Target, a bacterial protein containing a DNA-binding domain like that of the T6SS transcription factor RovC: MRVTISSLQDVPPQGAVVTEYDRRHMTQYMRLLDAAGEGASWQEAAQIILGLDAQKEPERVRLVHDAHLERARWLSSEGYRQLAAGRTG

Starting binder, a nanobody (VHH): QVQLQESGGGLVQAGGSLRLSCAASGSTSGELFMGWYRQAPGKEREFVAAIIGRIFTNYRDSVKGRFTISRDNAKNTVYLQMNSLKPEDTAVYYCAALVDEDDELYWYWGQGTQVTVSS

Predicted structure:
């Protein structure tokens, strides 16, 4: 079993192009989207999905959560069109 | 691994309806995107509709209002309801899934089902 959050940045790379960072965090993005759509709190989502402790650094954790959720919303509405180019299994 | 099996294609007159099904089997827990693409002879494969994550849907503009994608979680099956069909909808329709396997993204494709709309 491997536990790693080694590449999580405070803010994902911005812009209109899907990045390798986005591809590596796609599962986290989709889980954040689903959690928001189901009414979960940002504290709960950040803890469960991003592995961040909102009790220790609430302001930073909120910003990290919100930035990734915003990127996830862009991916679901626009960026997903770029995902067709990828590895086949 | 994921295996996708389409069904429901056929010949229909313009204005008619068809429902395509895509049954997914295998290791589907990492599924991030499931949907439909289509390809007409001599043309590039084009996006039709998808469920992204668990609840978000997107459609190609030319099919909005006519096609509806839905999911039956109990059957692990995605459907494409196609209403008001036009001859330009004629194509092979492919089910596709984007799956996270061991921190890598993989595309899986079905073998396709033919939809032919006659005028």
């Amino acid at each position: 079993m491997r536990v790693t959050i080694s590449s999580l940045q405070d803010v994902p790379p911005q812009g209109a192009v899907v990045t390798e960072y986005d591809r590596r965090h796609m599962t986290q993005y989709m889980r954040l989207l689903d959690a928001a759509g189901e009414g979960a709190s940002w504290q709960e989502a950040a803890q469960i999905i991003l592995g961040l402790d909102a009790q220790k650094e609430p302001e930073r954790v909120r910003l990290v959560h919100d930035a990734h959720l915003e990127r996830a919303r862009w991916l679901s509405s626009e960026g997903y069109r770029q995902l067709a180019a990828g590895r086949t299994g | 691994q994921v295996q996708l099996q389409e069904s429901g294609g056929g010949l229909v007159q313009a204005g008619g309806s068809l429902r395509l099904s895509c049954a997914a089997s295998g290791s589907t827990s990492g599924e991030l995107f499931m949907g439909w693409y289509r390809q007409a002879p001599g043309k590039e494969r084009e996006f039709v509709a998808a469920i992204i994550g668990r609840i978000f849907t997107n459609y190609r503009d030319s099919v909005k209002g006519r096609f509806t994608i839905s999911r039956d979680n109990a059957k692990n099956t995605v459907y494409l309801q196609m209403n008001s069909l036009k001859p330009e909808d004629t194509a092979v329709y492919y089910c596709a899934a984007l799956v996270d396997e061991d921190d890598e993204l993989y595309w899986y494709w079905g073998q396709g089902t033919q939809v032919t709309v006659s005028s």

The site spans two helical stretches of the target, one around M26, M30 and D34 and the other around S76, Y80 and L83, plus the loop ending at G89. The nanobody's CDR1 and CDR2 reach both stretches, while CDR3 touches both and runs along the loop. Numbering is sequential along each chain and follows no antibody scheme.

All structures and binding effects here are computed, and only experiments could confirm them. Each candidate makes one replacement in the template, the best nanobody so far.

What happens when the binder's CDR2 takes the replacement N58W?

Prediction: N58W is expected to destabilize the complex, so the template keeps N58. The asparagine hydrogen-bonds to the backbone of target S76 and lies against target Y80. The candidate cannot be placed reliably on the target, leaving its contacts unknown. A plausible reading is that a bulky indole cannot stand in for a small polar group so close to the target's backbone.

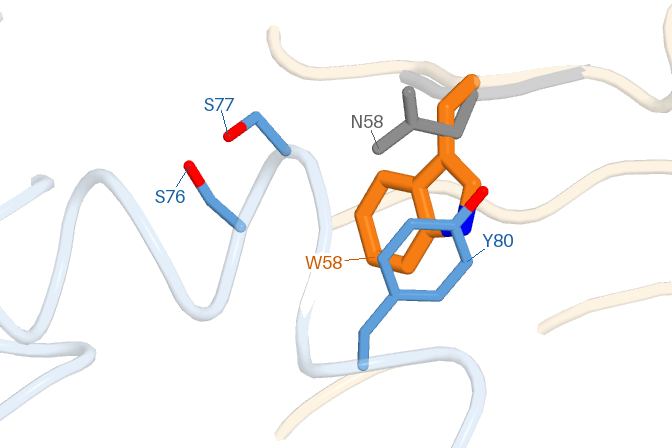
N58W, laid onto the template's pose near target S76, S77 and Y80, with the old side chain gray, the new one orange and target residues blue. Dashes in these pictures mark polar contacts in a single prediction; the description keeps to bonds found in a majority of the models.

How does reversing a charge in CDR3, with D100K, affect the complex?

Prediction: The complex is modelled as less stable, and D100 stays. The aspartate forms a hydrogen bond with target T27, whereas the lysine candidate has no dependable binding geometry. A carboxylate can accept a hydrogen bond from a threonine hydroxyl. Lysine is longer and its side chain can only donate, which may account for the loss.

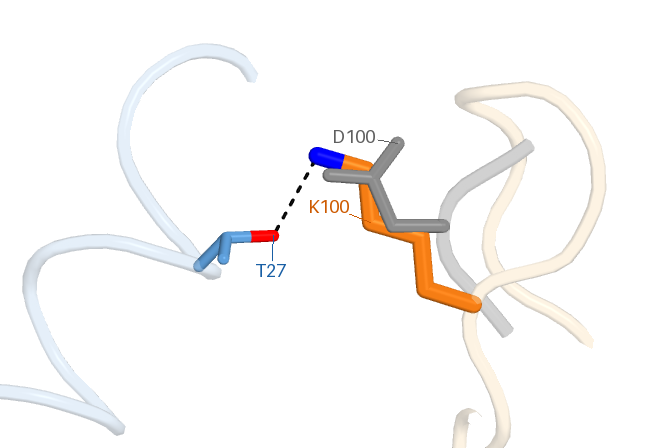
D100K beside target T27.

Also in CDR3, what follows from E104Y?

Prediction: This replacement is predicted to destabilize the complex and is not kept. Binder E104 forms a salt bridge with R87 in the target's terminal loop. No trustworthy arrangement emerges with tyrosine, whose neutral ring presumably makes a poorer partner for this arginine than a flexible, negatively charged side chain.

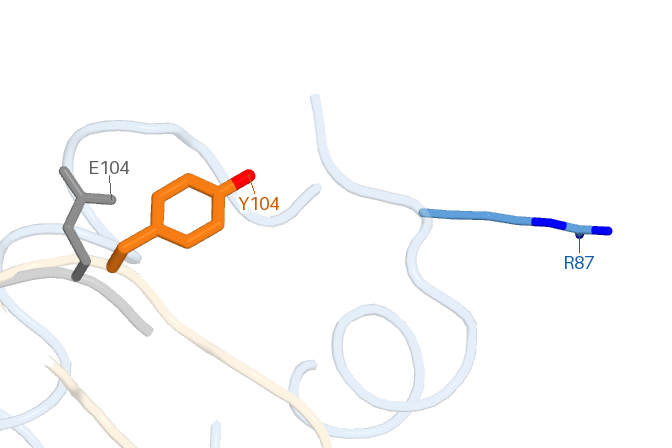
E104Y next to target R87.

What does F33W, a larger aromatic in CDR1, do?

Prediction: Computed stability falls, and the template is unchanged. Binder F33 rests against target Y80, but how the tryptophan candidate would sit is uncertain. The space beside that tyrosine may be too tight for a double ring.

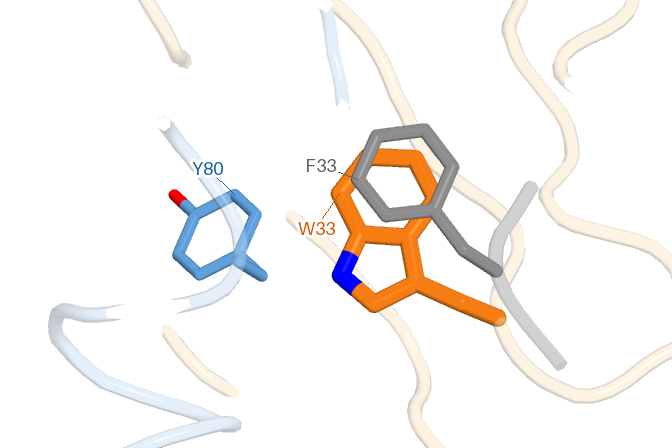
F33W alongside target Y80.

What if an amide in CDR2 becomes a carboxylate, through N58D?

Prediction: Stability is predicted to stay about the same, so N58 remains. Aspartate gives up the hydrogen bond to target S76 and the contact with Y80, and instead forms a salt bridge with target R81, which binder F47 now touches too. Meanwhile CDR3 loses its salt bridge to target R87 and some packing against G86 and G89. The gains and losses may roughly cancel.

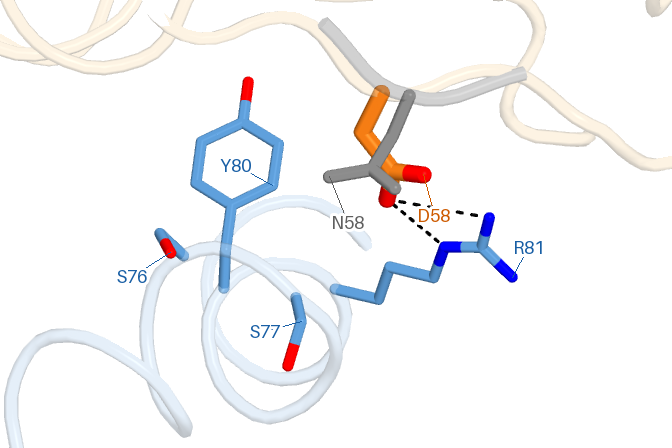
N58D with target S76, S77, Y80 and R81.

How does N58T fare at the same position?

Prediction: Threonine is expected to destabilize the complex and is set aside. The candidate has no reliable placement to compare with asparagine's contacts at target S76 and Y80. Although polar, threonine branches early and has a shorter reach, so it may manage neither asparagine's hydrogen bond nor a substitute like aspartate's salt bridge.

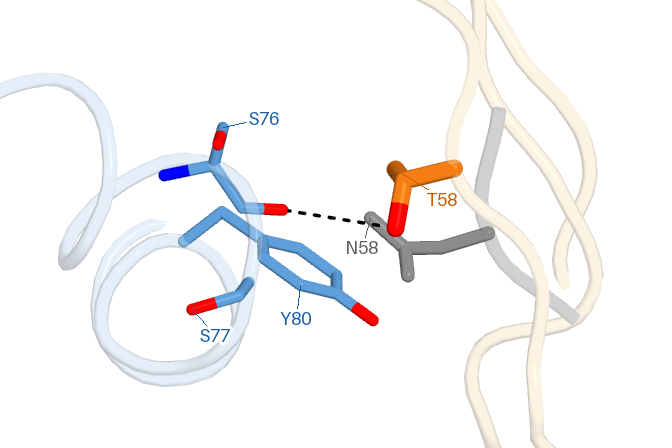
N58T near target S76, S77 and Y80.

What comes of exchanging a CDR1 ring for a branched aliphatic side chain, with F33I?

Prediction: F33I is predicted to stabilize the complex, and this candidate becomes the template. Where phenylalanine pressed against target Y80, isoleucine only grazes Y80 and L83, and binder W107 loses its contact with target T88. These thinner contacts do not explain the gain. Taken with the tryptophan result, it suggests that less bulk suits this position.

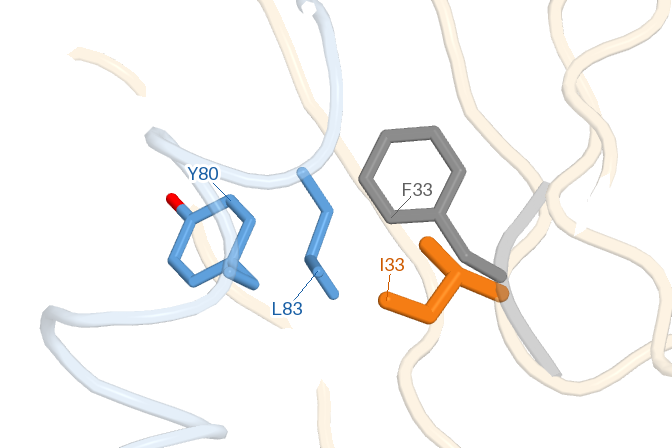
F33I beside target Y80 and L83.

What is the effect of making a CDR2 position polar, with F56N?

Prediction: The modelled complex is about as stable as before, and the template retains F56. Phenylalanine lies against target L33, while asparagine hydrogen-bonds to the neighboring D34. In this template, the polar contact appears to be worth about as much as the hydrophobic one it replaces.

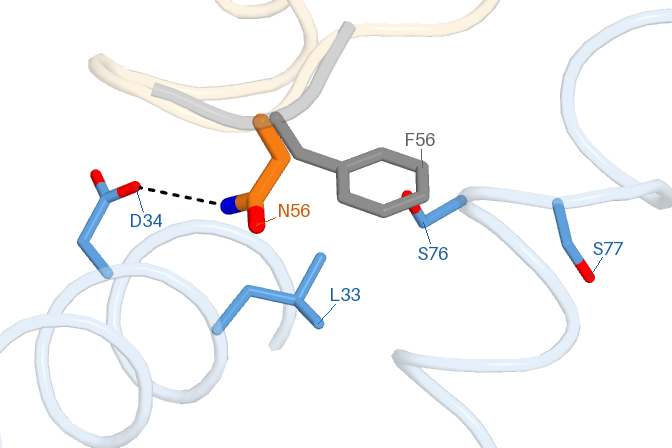
F56N with target L33, D34, S76 and S77.

How does the complex respond to I52F in CDR2?

Prediction: A large stabilization is predicted, and F52 enters the template. Both side chains touch target M30, S76 and Y80, bridging the two helical stretches. Elsewhere, binder F56 loses contact with target L33, and binder L98 with target L83. Since position 52 keeps the same partners, a likely explanation is fit: a flat phenyl ring may fill the space between the methionine and the tyrosine more snugly.

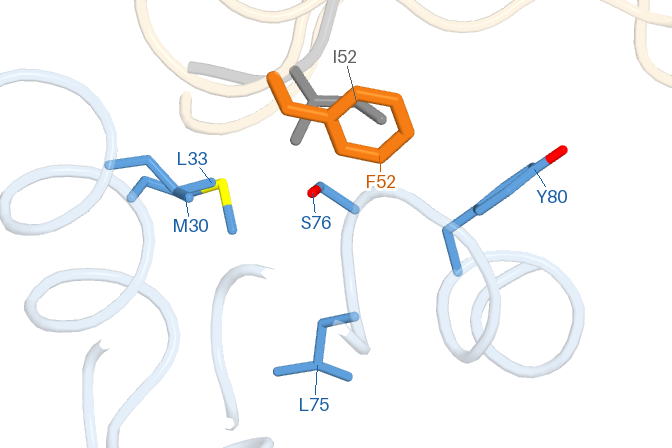
I52F among target M30, L33, L75, S76 and Y80.

What happens when N58G removes a side chain altogether?

Prediction: Glycine is predicted to destabilize the complex severely, so N58 is kept. The hydrogen bond to the backbone of target S76 disappears, and glycine makes no lasting contact in its place. In CDR3, Y106 loses its contact with target G89, and W107 its backbone hydrogen bond with target R87. Removing a polar anchor while adding flexibility may loosen the interface well beyond this position.

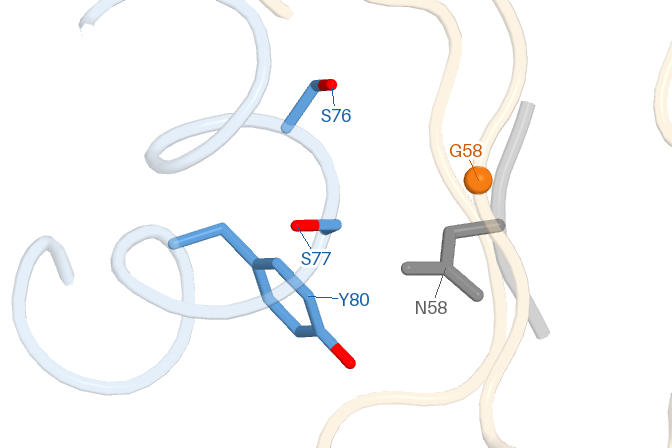
N58G near target S76, S77 and Y80.

What does dropping a hydroxyl from CDR3, with Y106F, change?

Prediction: Expected stability hardly moves, and Y106 stays. Tyrosine lies along target R87 and G89, whereas phenylalanine keeps only G89. The salt bridge between binder E104 and target R87 is also lost. Neither the hydroxyl nor that bridge seems essential here, so the cost of E104Y may have involved more than a missing charge pair.

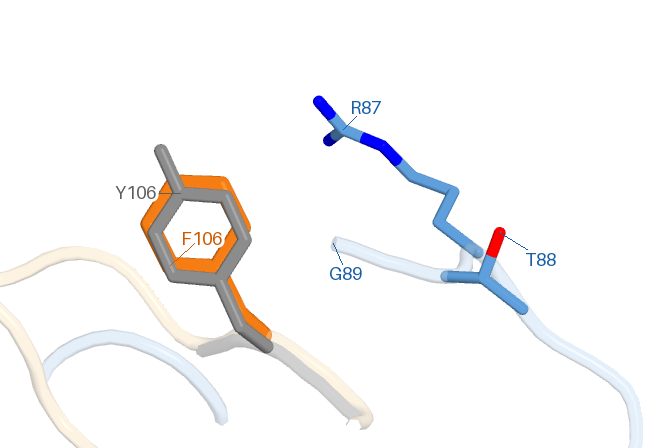
Y106F along target R87, T88 and G89.

One position further along, what results from W107N?

Prediction: The replacement is expected to stabilize the complex and is carried forward. Like tryptophan, asparagine hydrogen-bonds to the backbone of target L83, touches A84 and pairs its own backbone with R87 and G89. It gives up contact with target G86 but adds a hydrogen bond to the backbone of R87, and binder L98 regains target L83. A compact polar group may suit this loop's exposed backbone better than a large indole.

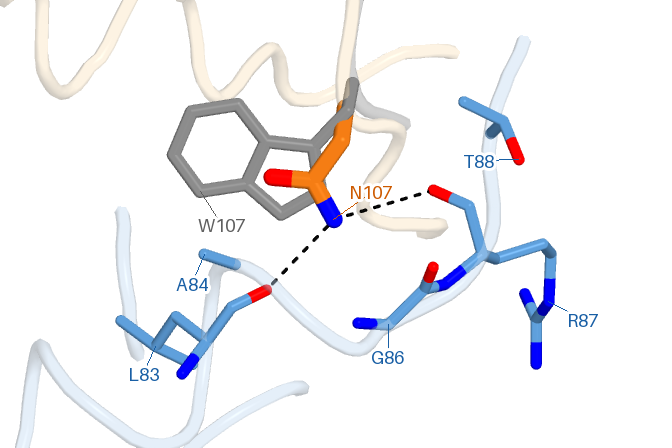
W107N with target L83, A84, G86, R87 and T88.

What if a flexible side chain takes the place of a CDR2 ring, through F52M?

Prediction: Methionine is predicted to destabilize the complex, leaving F52 in place. It reaches the same target residues, M30, S76 and Y80. Nearby, binder N58 gains contact with target Y80, while binder I55 loses target E38. Hydrophobicity alone seems insufficient, perhaps because a flexible chain lacks the ring's broad, rigid face.

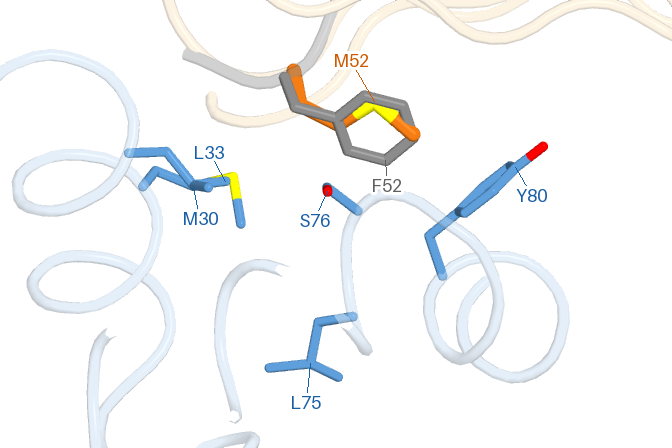
F52M among target M30, L33, L75, S76 and Y80.

How does F56V compare with the template?

Prediction: The computed complex is more stable, and V56 joins the template. Binder F56 has had no persistent target contact since I52F, and valine restores the packing against target L33. A short hydrophobic side chain may settle against that leucine more easily now that position 52 holds a ring.

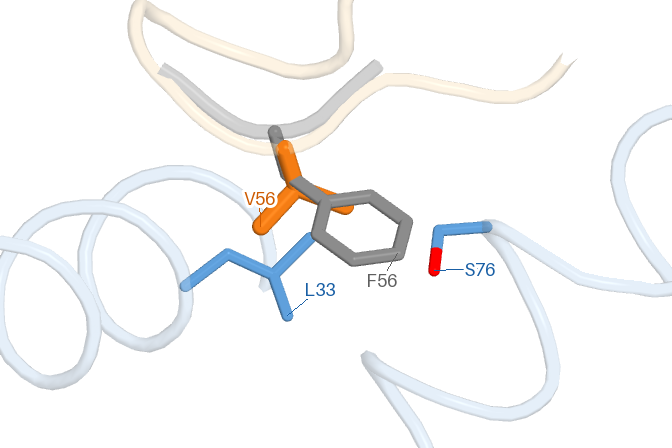
F56V beside target L33 and S76.

Back in CDR1, what does L32S do?

Prediction: Serine is expected to destabilize the complex, so L32 is retained. Leucine covers target M26, T27 and M30, while serine only brushes M30. Binder E31 picks up contacts with target T27 and R31, evidently without making up the difference. The two methionines probably call for a larger, nonpolar partner.

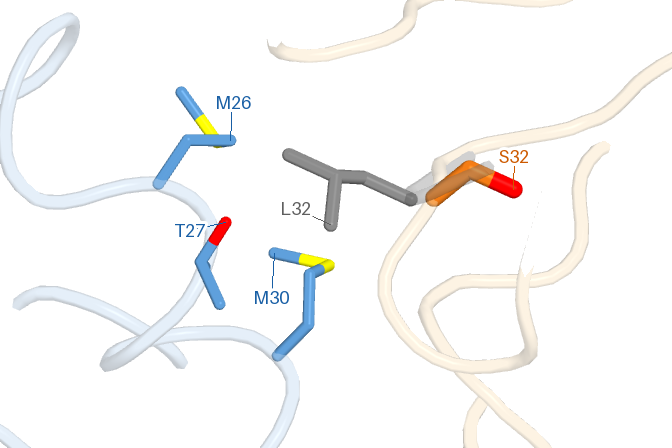
L32S facing target M26, T27 and M30.

What follows when N107D puts a negative charge beside the target's loop?

Prediction: Little change in stability is predicted, and the template keeps N107. Aspartate loses asparagine's hydrogen bonds to target L83, R87 and G89 and only skims L83 and A84. Binder L98 also loses target L83, and binder E104 and Y106 lose target R87. The contacts do not explain why this costs so little. It does suggest that W107N helped more by removing bulk than by adding a hydrogen bond.

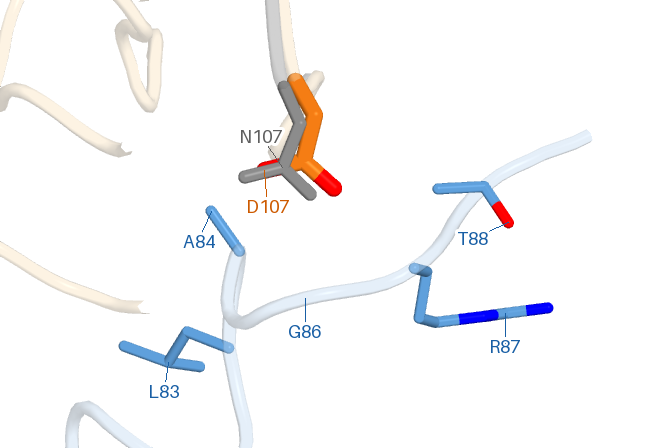
N107D with target L83, A84, G86, R87 and T88.

What is the effect of D103G in CDR3?

Prediction: The modelled effect is roughly neutral, and D103 remains. Aspartate makes only glancing contact with target M1, and glycine has no stable partner. Binder L32 loses target M30 and binder N107 loses target T88, with no clear penalty. This side chain seems to contribute little from the edge of the interface.

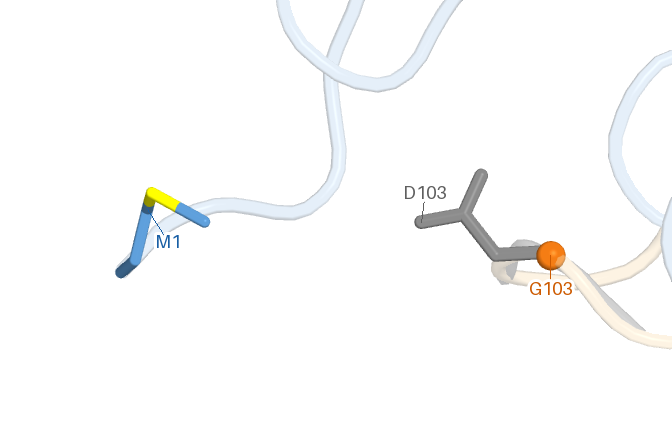
D103G near target M1.

What happens if F52I returns the starting residue to the present template?

Prediction: The reversal is predicted to destabilize the complex and is not adopted. Isoleucine still meets target M30, S76 and Y80, and binder N58 gains contact with Y80. However, binder I33 loses target M30, binder I55 loses target E38, and N58 loses a hydrogen bond to the backbone of target S77. Phenylalanine may therefore help seat its neighbors as well as itself.

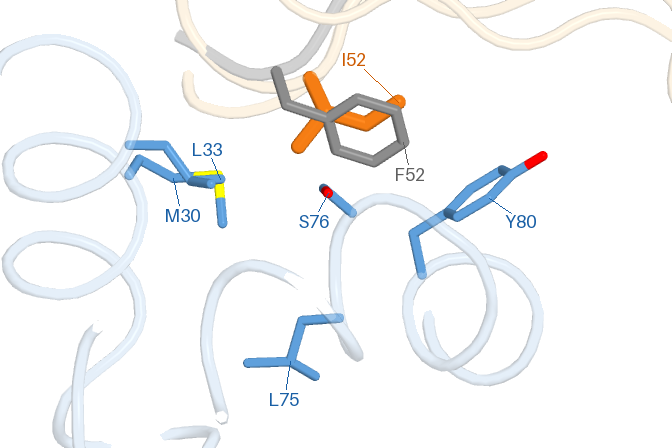
F52I among target M30, L33, L75, S76 and Y80.

How does a larger ring fare there, with F52W?

Prediction: A large destabilization is expected, and F52 stays. Tryptophan keeps target M30 and S76 and reaches M26, L33 and L75, but loses Y80. Binder I33 also loses target M30, and binder N107 loses target T88. Touching more residues need not mean fitting better: the indole may be too large to sit where the phenyl ring does.

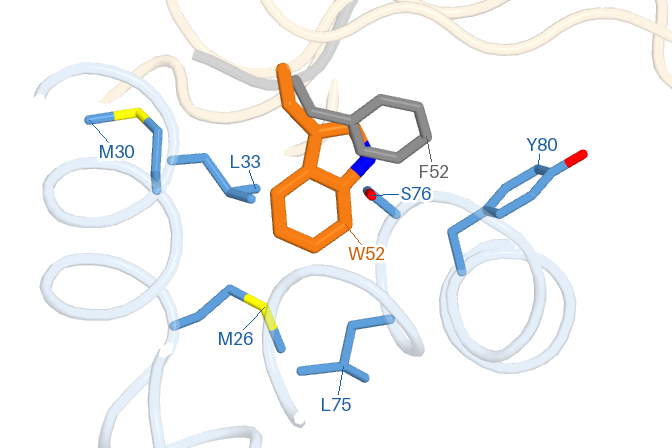
F52W among target M26, M30, L33, L75, S76 and Y80.

The best nanobody of the series carries F33I+I52F+F56V+W107N and is predicted to form a far more stable complex than the starting binder, with a confidently modelled interface.

Its sequence: QVQLQESGGGLVQAGGSLRLSCAASGSTSGELIMGWYRQAPGKEREFVAAIFGRIVTNYRDSVKGRFTISRDNAKNTVYLQMNSLKPEDTAVYYCAALVDEDDELYNYWGQGTQVTVSS

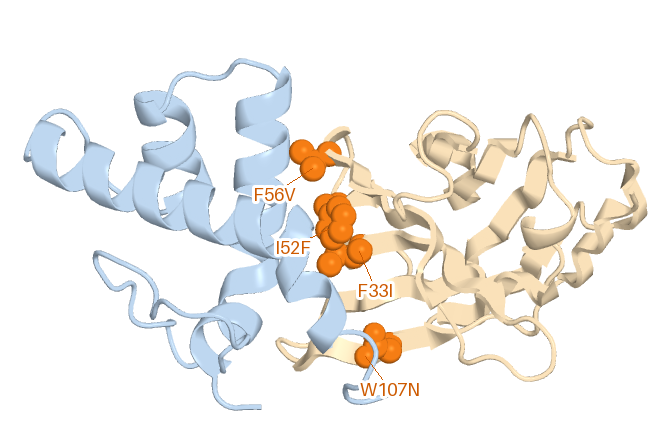
The whole final complex, with the target pale blue, the binder pale orange and the side chains of F33I+I52F+F56V+W107N as orange spheres.

Against this target, the predictions favor hydrophobic side chains of well-matched size across the two helical stretches. Binder position 52 gives the largest gain, with phenylalanine between target M30, S76 and Y80 preferred over isoleucine, methionine and especially tryptophan. Around it, they favor leucine at 32 against target M26, T27 and M30, isoleucine at 33 against M30, and valine at 56 against L33.

Among the polar positions, they favor asparagine at binder 58 for the backbone of target S76 and S77, and asparagine at 107 for the terminal loop, with aspartate about as good at either. Binder D100 facing target T27 and E104 facing target R87 are worth keeping, while 103 tolerates glycine and 106 phenylalanine. The computed results argue against tryptophan at 33, 52, 58 or 107, glycine or threonine at 58, serine at 32, lysine at 100 and tyrosine at 104.